The target is an NADPH-dependent FMN reductase from Lactobacillaceae, possibly just one domain of it.

Target sequence: MGQYTHSYTKSWSSLINSYDGIILLFPQDNSDYPASLKNALDYLGKEWDNKPISMVTYGGHGGPQAQIAMKLVLTGFHAKQLAVNPQLSLNPTDNKDLYLSKL

Starting minibinder sequence: MSEREEYLEALRKAKGRIIDIAYPDEEDPEAVIFFLGPEPSDIYEAKLAYAEDGRVVGLKVYDKESKRFVGILFKEQILRFLEAIQ

A model of the two together, with the target as the first chain:
Amino acid sequence: MGQYTHSYTKSWSSLINSYDGIILLFPQDNSDYPASLKNALDYLGKEWDNKPISMVTYGGHGGPQAQIAMKLVLTGFHAKQLAVNPQLSLNPTDNKDLYLSKL
Amino acid sequence: MSEREEYLEALRKAKGRIIDIAYPDEEDPEAVIFFLGPEPSDIYEAKLAYAEDGRVVGLKVYDKESKRFVGILFKEQILRFLEAIQ
């Protein structure tokens, strides 16, 4: 039920109710988004309705297919999808943290 | 005021709105969800991110306690988010 990931544990529902929007940062894996991200989004339904959401994807070509796939998911949740969604081209051997931290 | 200074002001306003993060898979933190709230938070640190030509392009976000790099939020994303909540 609760999937909280840093030094403070909160219920997933309480967290969703306390925010104005979200930004998703994820890689493109096999032309799609990671399964774990979909699982996290599927825990709730109405809480995504009309929430401002945008994304950043990364991969060898910036993750364009992952964005297309996620937009369909977000459309199903009736999220307020924002227009700016950067696509970051990374060397196949680069670590996300290493590359992004050097920016 | 220069474009850089106007952008920096918008980023400072957005910096305090990072109220939490979640890793969909704590064992493989390749994906991150950033939660942006209505009020300031001091749980996370944010530093300016720069392009090679010196332009500010966003905010690098770190966990304040562990100092681990969390990710980056981009200038135009932040501006669109601020428009959407106002």
């Amino acid at each position: 039920m609760g999937q909280y990931t840093h030094s403070y544990t909160k219920s997933w529902s309480s967290l969703i109710n306390s925010y104005d929007g979200i930004i998703l940062l994820f890689p493109q894996d096999n032309s799609d988004y990671p399964a774990s991200l979909k699982n996290a989004l599927d825990y709730l339904g109405k809480e995504w309705d009309n929430k401002p959401i945008s994304m950043v994807t990364y991969g060898g070509h910036g993750g364009p297919q992952a964005q297309i796939a996620m937009k369909l998911v977000l459309t199903g949740f009736h999220a307020k999808q924002l227009a700016v969604n950067p696509q970051l081209s990374l060397n196949p051997t680069d670590n996300k943290d290493l590359y992004l931290s050097k920016l | 005021m220069s474009e850089r200074e106007e952008y920096l002001e918008a980023l400072r306003k957005a910096k305090g709105r990072i109220i939490d993060i979640a890793y969909p898979d704590e064992e493989d933190p390749e994906a991150v969800i950033f939660f942006l709230g209505p009020e300031p938070s001091d749980i996370y640190e944010a530093k300016l991110a720069y392009a090679e030509d010196g332009r500010v392009v966003g905010l690098k976000v770190y966990d304040k306690e562990s100092k681990r790099f969390v990710g980056i939020l981009f200038k135009e994303q932040i501006l669109r988010f601020l428009e959407a909540i106002q």

All structures and effects on binding described here are computed by a model, not measured.

## Mutant 1

Q: Binder F74, on strand 5, rests against target V56, P86 and L88. What does F74H do?

A: It is predicted to weaken binding. H74 keeps target P86 and reaches L103 but loses V56 and L88. This nonpolar patch probably suits phenylalanine better than a smaller, more polar ring. The starting design remains the template for the next mutant.

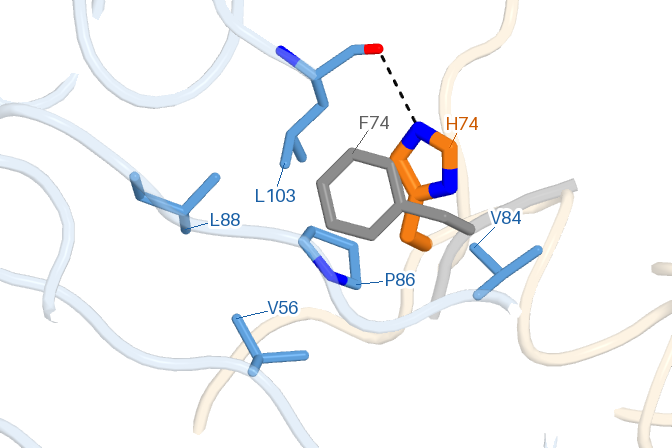
F74H, with the old side chain in gray, the new one in orange, and target V56, V84, P86, L88 and L103 in blue. The close-ups each come from a single predicted structure, whose polar contacts are dashed; the text goes by what most predictions agree on, which may be fewer bonds.

## Mutant 2

Q: Binder L73 (strand 5) touches target I23, and binder E76 (helix 2) touches target V84. How do L73A and E76D fare together?

A: The pair is predicted to be neutral, and the template stays. A73 only grazes target I23, while D76 still meets V84. New contacts elsewhere, including binder R80 with target L82, may offset the lost packing.

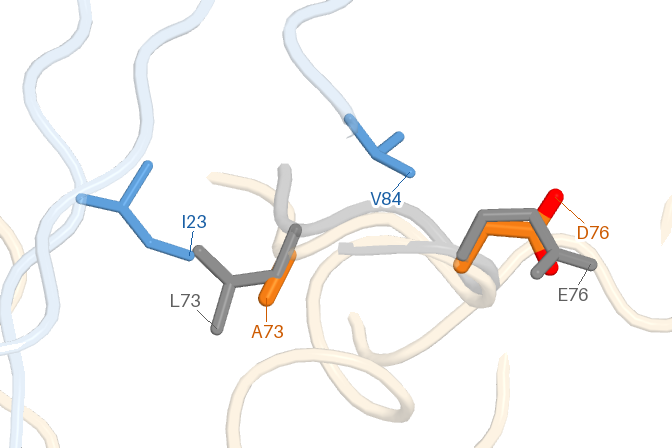
L73A and E76D beside target I23 and V84.

## Mutant 3

Q: On binder strand 3, K47 has no lasting target contact and Y50 just brushes target L103. What follows from K47Y with Y50K?

A: Predicted affinity increases, and both mutations enter the template. Y47 makes no consistent contact, and K50 only skims target K102 and L103. The benefit may be indirect, since binder R68 gains a salt bridge to target D97 and binder K60 a hydrogen bond to the backbone of target L100. Neither mutation can be credited alone.

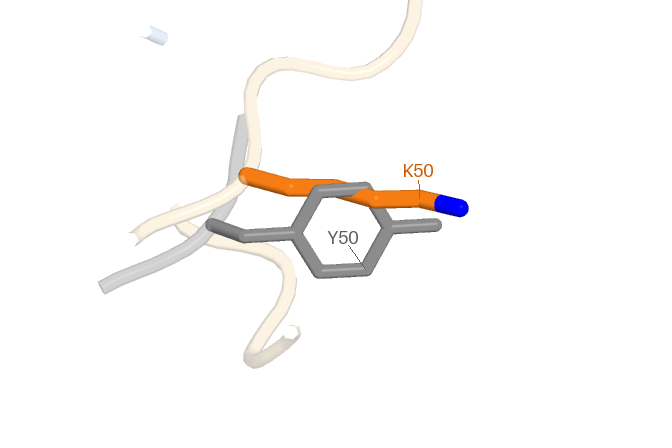
Y50K, with no target residue near enough to be drawn.

## Mutant 4

Q: Binder L36 (strand 2) forms backbone hydrogen bonds with target D20 and G21 and lies against G21 and I23. Binder R80 (helix 2) touches target V84. What about L36M with R80I?

A: The combination is predicted to be harmful and is dropped. M36 keeps leucine's contacts, and I80 adds target L82. Elsewhere, the salt bridge to target D97 and hydrogen bonds to target K96 and L100 disappear. These losses may explain the result, though either mutation could be responsible.

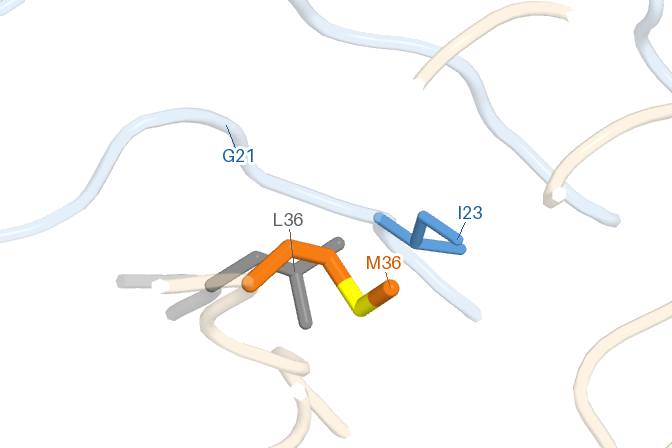
L36M beside target G21 and I23.

## Mutant 5

Q: Binder F81, on helix 2, contacts target D20, G21, P52 and L82. What is the effect of F81Y?

A: It is predicted to strengthen binding and joins the template. Y81 gives up target P52 and L82, stays against D20 and G21, and forms a hydrogen bond to D20. The added hydroxyl probably suits a ring lying beside an acidic residue.

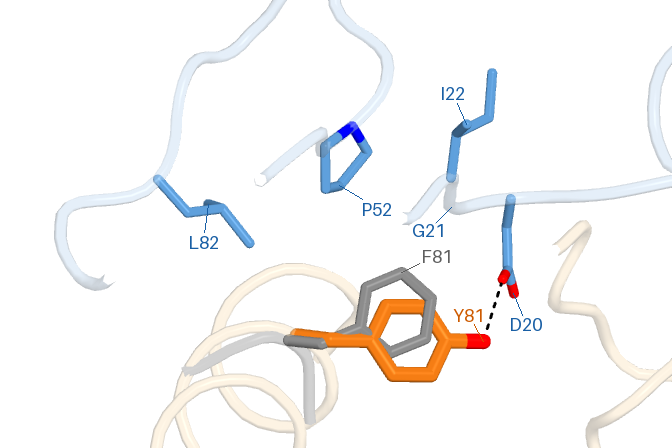
F81Y among target D20, G21, I22, P52 and L82.

## Mutant 6

Q: Binder I19, on strand 1, leans on target Y19. How does I19G fare?

A: This mutant is expected to be a stronger binder and becomes the template. G19 hardly reaches target Y19, and nothing is gained elsewhere, so the contacts do not explain the improvement.

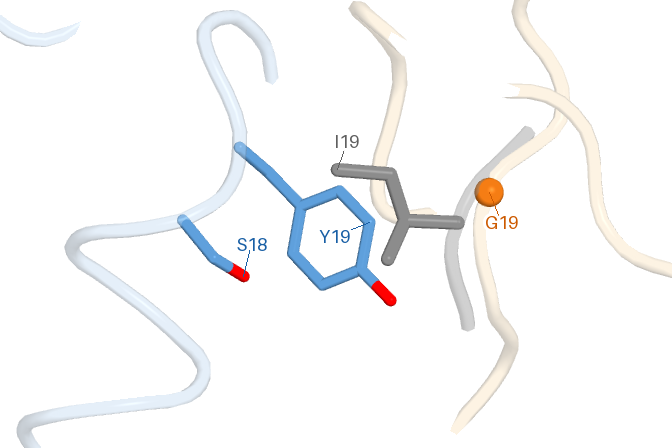
I19G near target S18 and Y19.

## Mutant 7

Q: Binder L36 pairs its backbone with target D20 and G21 and touches G21 and I23. What happens with L36S?

A: Predicted affinity decreases sharply, so leucine stays. The binder shifts, and S36 loses the backbone pairing, merely grazing target Y19. A small polar side chain probably cannot supply the packing that holds this end of the strand in place.

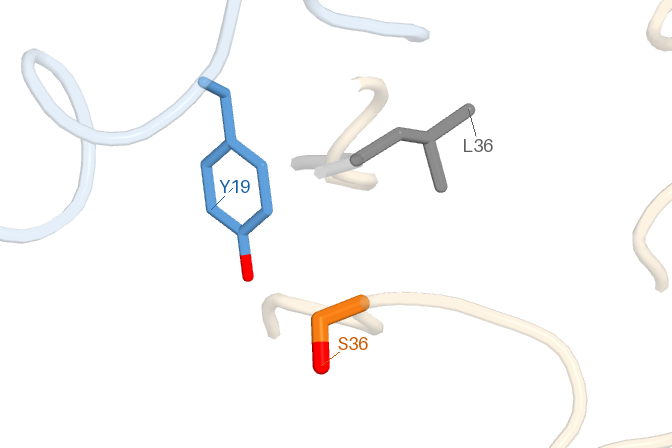
L36S near target Y19, with the old binder overlaid on the new pose.

## Mutant 8

Q: L36F puts an aromatic ring at the same binder position, where leucine meets target G21 and I23. What is the result?

A: It is predicted to be strongly deleterious and is discarded. F36 retains the backbone bonds and the same neighbors, so the contacts offer no clear explanation. The rigid ring may fit less comfortably than leucine.

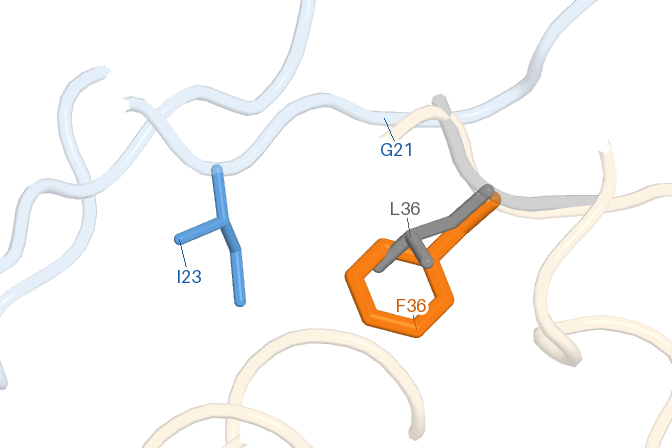
L36F beside target G21 and I23.

## Mutant 9

Q: Binder K50 (strand 3) brushes target L103, and binder E76 (helix 2) sits against target V84. What do K50P and E76Y do?

A: Together they are predicted to be harmless, but they are not carried forward. Both new residues keep their predecessors' contacts, suggesting that the interface depends little on these side chains.

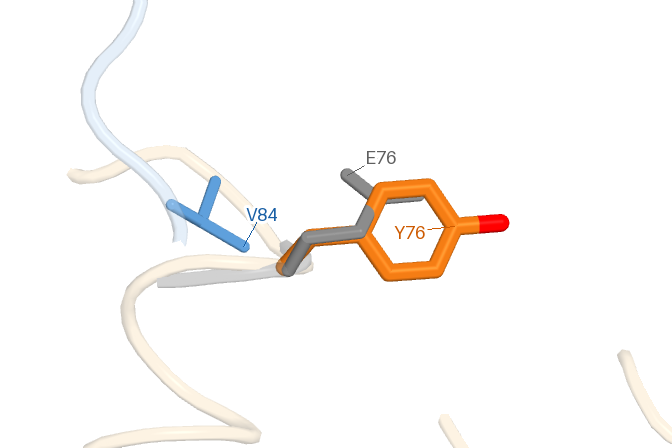
E76Y beside target V84.

## Mutant 10

Q: Binder Q77, on helix 2, touches target I23, V84 and P86 and hydrogen-bonds to S54 and the M55 backbone. How does Q77Y compare?

A: It is predicted to weaken binding greatly, and the template is unchanged. Y77 contacts target I23, S54, M55, V56 and P86 and keeps the M55 hydrogen bond, but loses the one to S54. Binder K60 also loses its bonds to target S101 and L103. Extra bulk apparently cannot replace an amide that bonds to both partners.

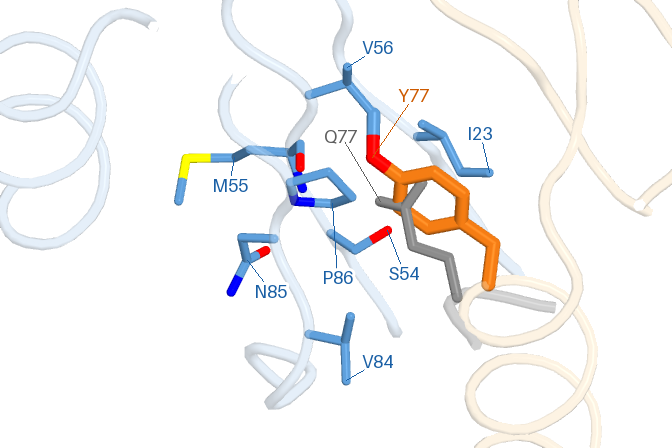
Q77Y among target I23, S54, M55, V56, V84, N85 and P86.

## Mutant 11

Q: Binder K60, on strand 4, lies against target S101 and hydrogen-bonds to the backbone of S101 and L103. What does K60I do?

A: The mutant is expected to be a much weaker binder and is set aside. I60 touches target L100 instead, and the binder moves, gaining some contacts while its F69 and I72 lose others. The likely cause is that isoleucine has no amino group to hold the end of the target chain.

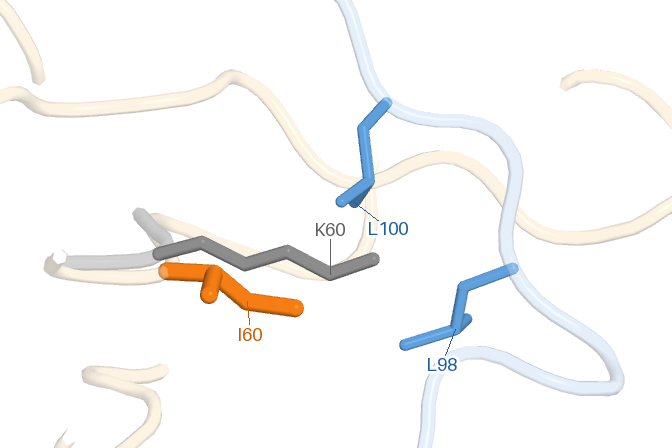
K60I near target L98 and L100, with the old binder overlaid on the new pose.

## Mutant 12

Q: Binder loop residue E30 touches target P27 and P34, makes a backbone hydrogen bond to Y58, and sits near the like-charged D29. Binder F69, in another loop, contacts target D97, L100 and S101. What comes of E30A with F69L?

A: Predicted affinity is about the same, so the template stays. A30 keeps target P27 and the Y58 bond but loses P34, while L69 keeps target L100 and S101 but loses D97. Relief of charge repulsion may balance the reduced packing, or neither change may matter much.

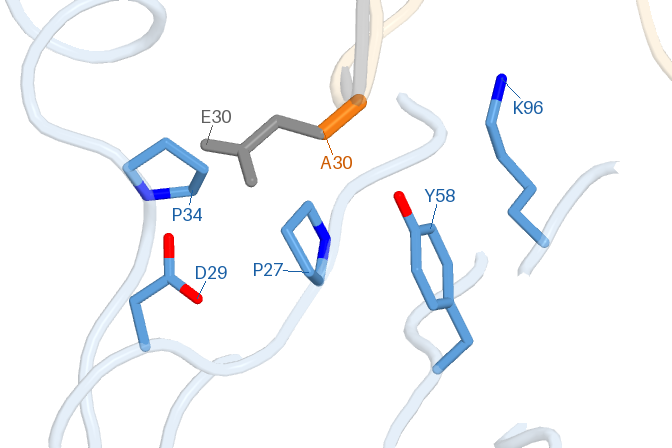
E30A among target P27, D29, P34, Y58 and K96.

## Mutant 13

Q: Binder Q77 bonds to target S54 and M55 while nestling among I23, V84 and P86. What is the effect of Q77G?

A: It is predicted to be very harmful, and glutamine is retained. G77 has only a glancing contact with target V84. Losing both hydrogen bonds and the packing probably accounts for this, and glycine may also loosen helix 2.

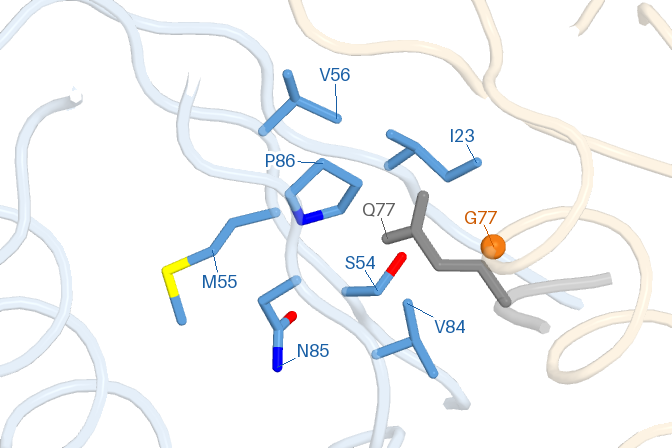
Q77G with target I23, S54, M55, V56, V84, N85 and P86.

## Mutant 14

Q: Binder F34 (strand 2) pairs its backbone with target I23 and rests on I23 and L25. In the current template, binder F74 covers target V56, P86, L88 and L103. How do F34V and F74I fare?

A: Predicted affinity decreases, and neither is kept. V34 preserves the backbone pairing but loses the packing, while I74 touches only target P86 and Y99. The smaller side chains probably cover these nonpolar surfaces less well, though their effects cannot be separated here.

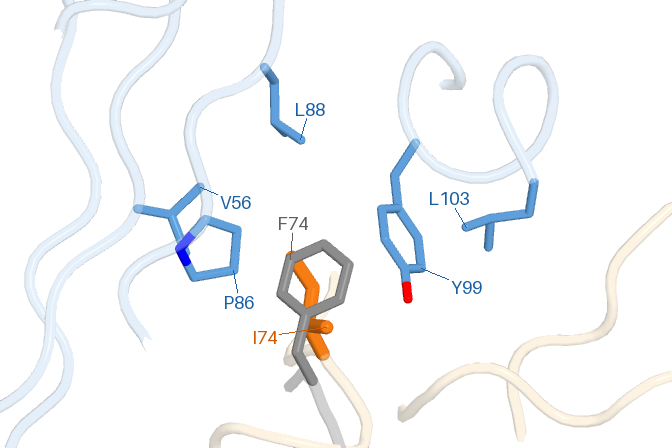
F74I among target V56, P86, L88, Y99 and L103.

## Mutant 15

Q: Binder D20 (strand 1) touches target Y19, and binder A31, in a loop, touches target F26. What about D20M with A31L?

A: The pair is predicted to be deleterious and is left out. The binder adopts a different pose, with M20 against target I23 and L25 and L31 grazing target W12 and A40. The larger hydrophobic side chains may encourage a less favorable arrangement, but neither is tested alone.

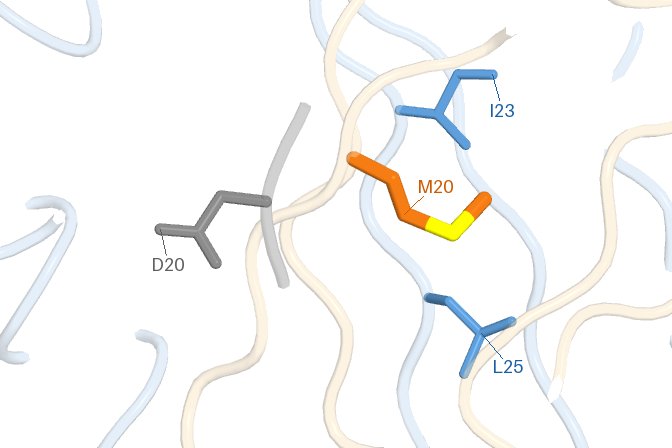
D20M near target I23 and L25, with the old binder overlaid on the new pose.

## Mutant 16

Q: Binder F74 spans target V56, P86, L88 and L103. What does F74V do by itself?

A: A weaker binder is expected, so the template keeps phenylalanine. Of those partners, V74 reaches only P86, and binder K60 loses its hydrogen bonds to the target. Valine is nonpolar but probably too short to span the patch.

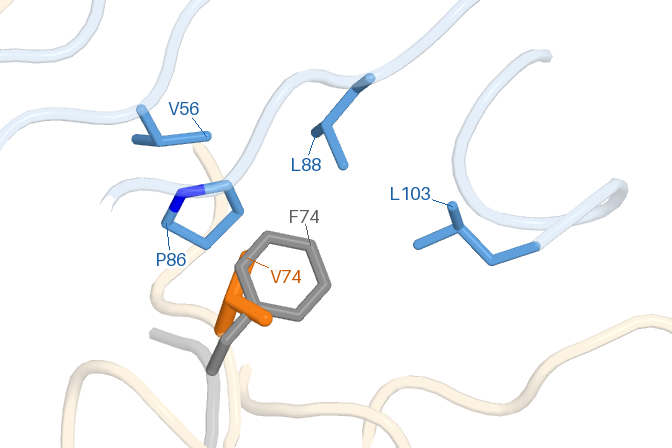
F74V with target V56, P86, L88 and L103.

## Mutant 17

Q: Binder Q77 hydrogen-bonds to target S54 and M55, beside I23, V84 and P86. How does Q77R, with its longer, positively charged side chain, fare?

A: It is predicted to weaken binding severely and is not adopted. The pose shifts, and R77 finds no stable target partner. This partly nonpolar site probably accommodates a neutral amide much better than a long, charged group.

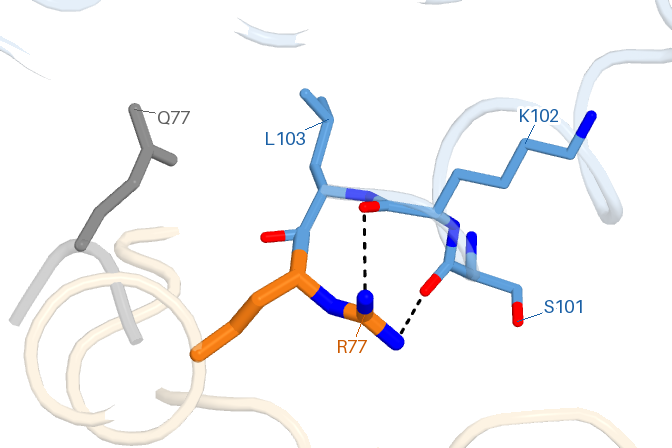
Q77R with target S101, K102 and L103, and the old binder overlaid on the new pose.

## What the predictions favor

The best design is mutant 6, which carries I19G, K47Y, Y50K and F81Y. It is predicted to bind far more strongly than the starting design, with a confidently modelled interface.

Final sequence: MSEREEYLEALRKAKGRIGDIAYPDEEDPEAVIFFLGPEPSDIYEAYLAKAEDGRVVGLKVYDKESKRFVGILFKEQILRYLEAIQ

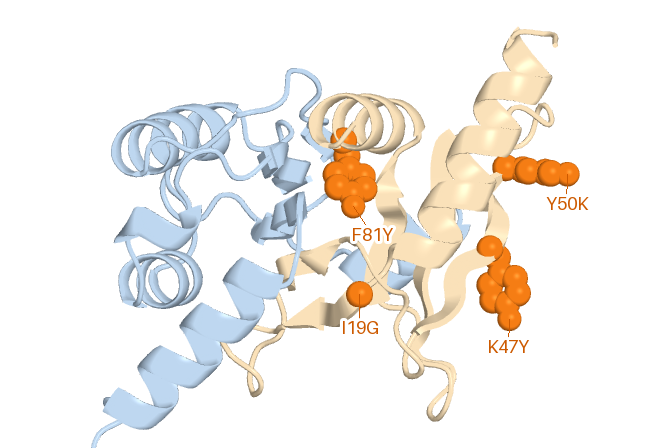
The final complex, with the target in pale blue, the binder in pale orange, and side chains that differ from the start as orange spheres.

The predictions favor a binder that pairs a strand with the target's, through backbone bonds from binder V32, F34 and L36 to target L25, I23, G21 and D20. Hydrophobic side chains line this strand, including binder I33 and F35, which are not mutated here. At binder position 36, leucine is strongly preferred to serine or phenylalanine.

Around that strand, the favored binder has a large nonpolar ring at 74 for target V56, P86 and L88. It also has well-placed polar groups: glutamine at 77 for target S54 and M55, lysine at 60 for the backbone of target S101 and L103, and tyrosine at 81 for target D20.

Glycine at binder position 19 and the Y47/K50 pair are favored for less obvious reasons, while binder positions 30, 50, 69, 73 and 76 tolerate the paired mutations tried. The predictions argue against shrinking binder F74, resizing L36, adding hydrophobic bulk at 20 and 31 together, or trading away the hydrogen bonds of K60 and Q77.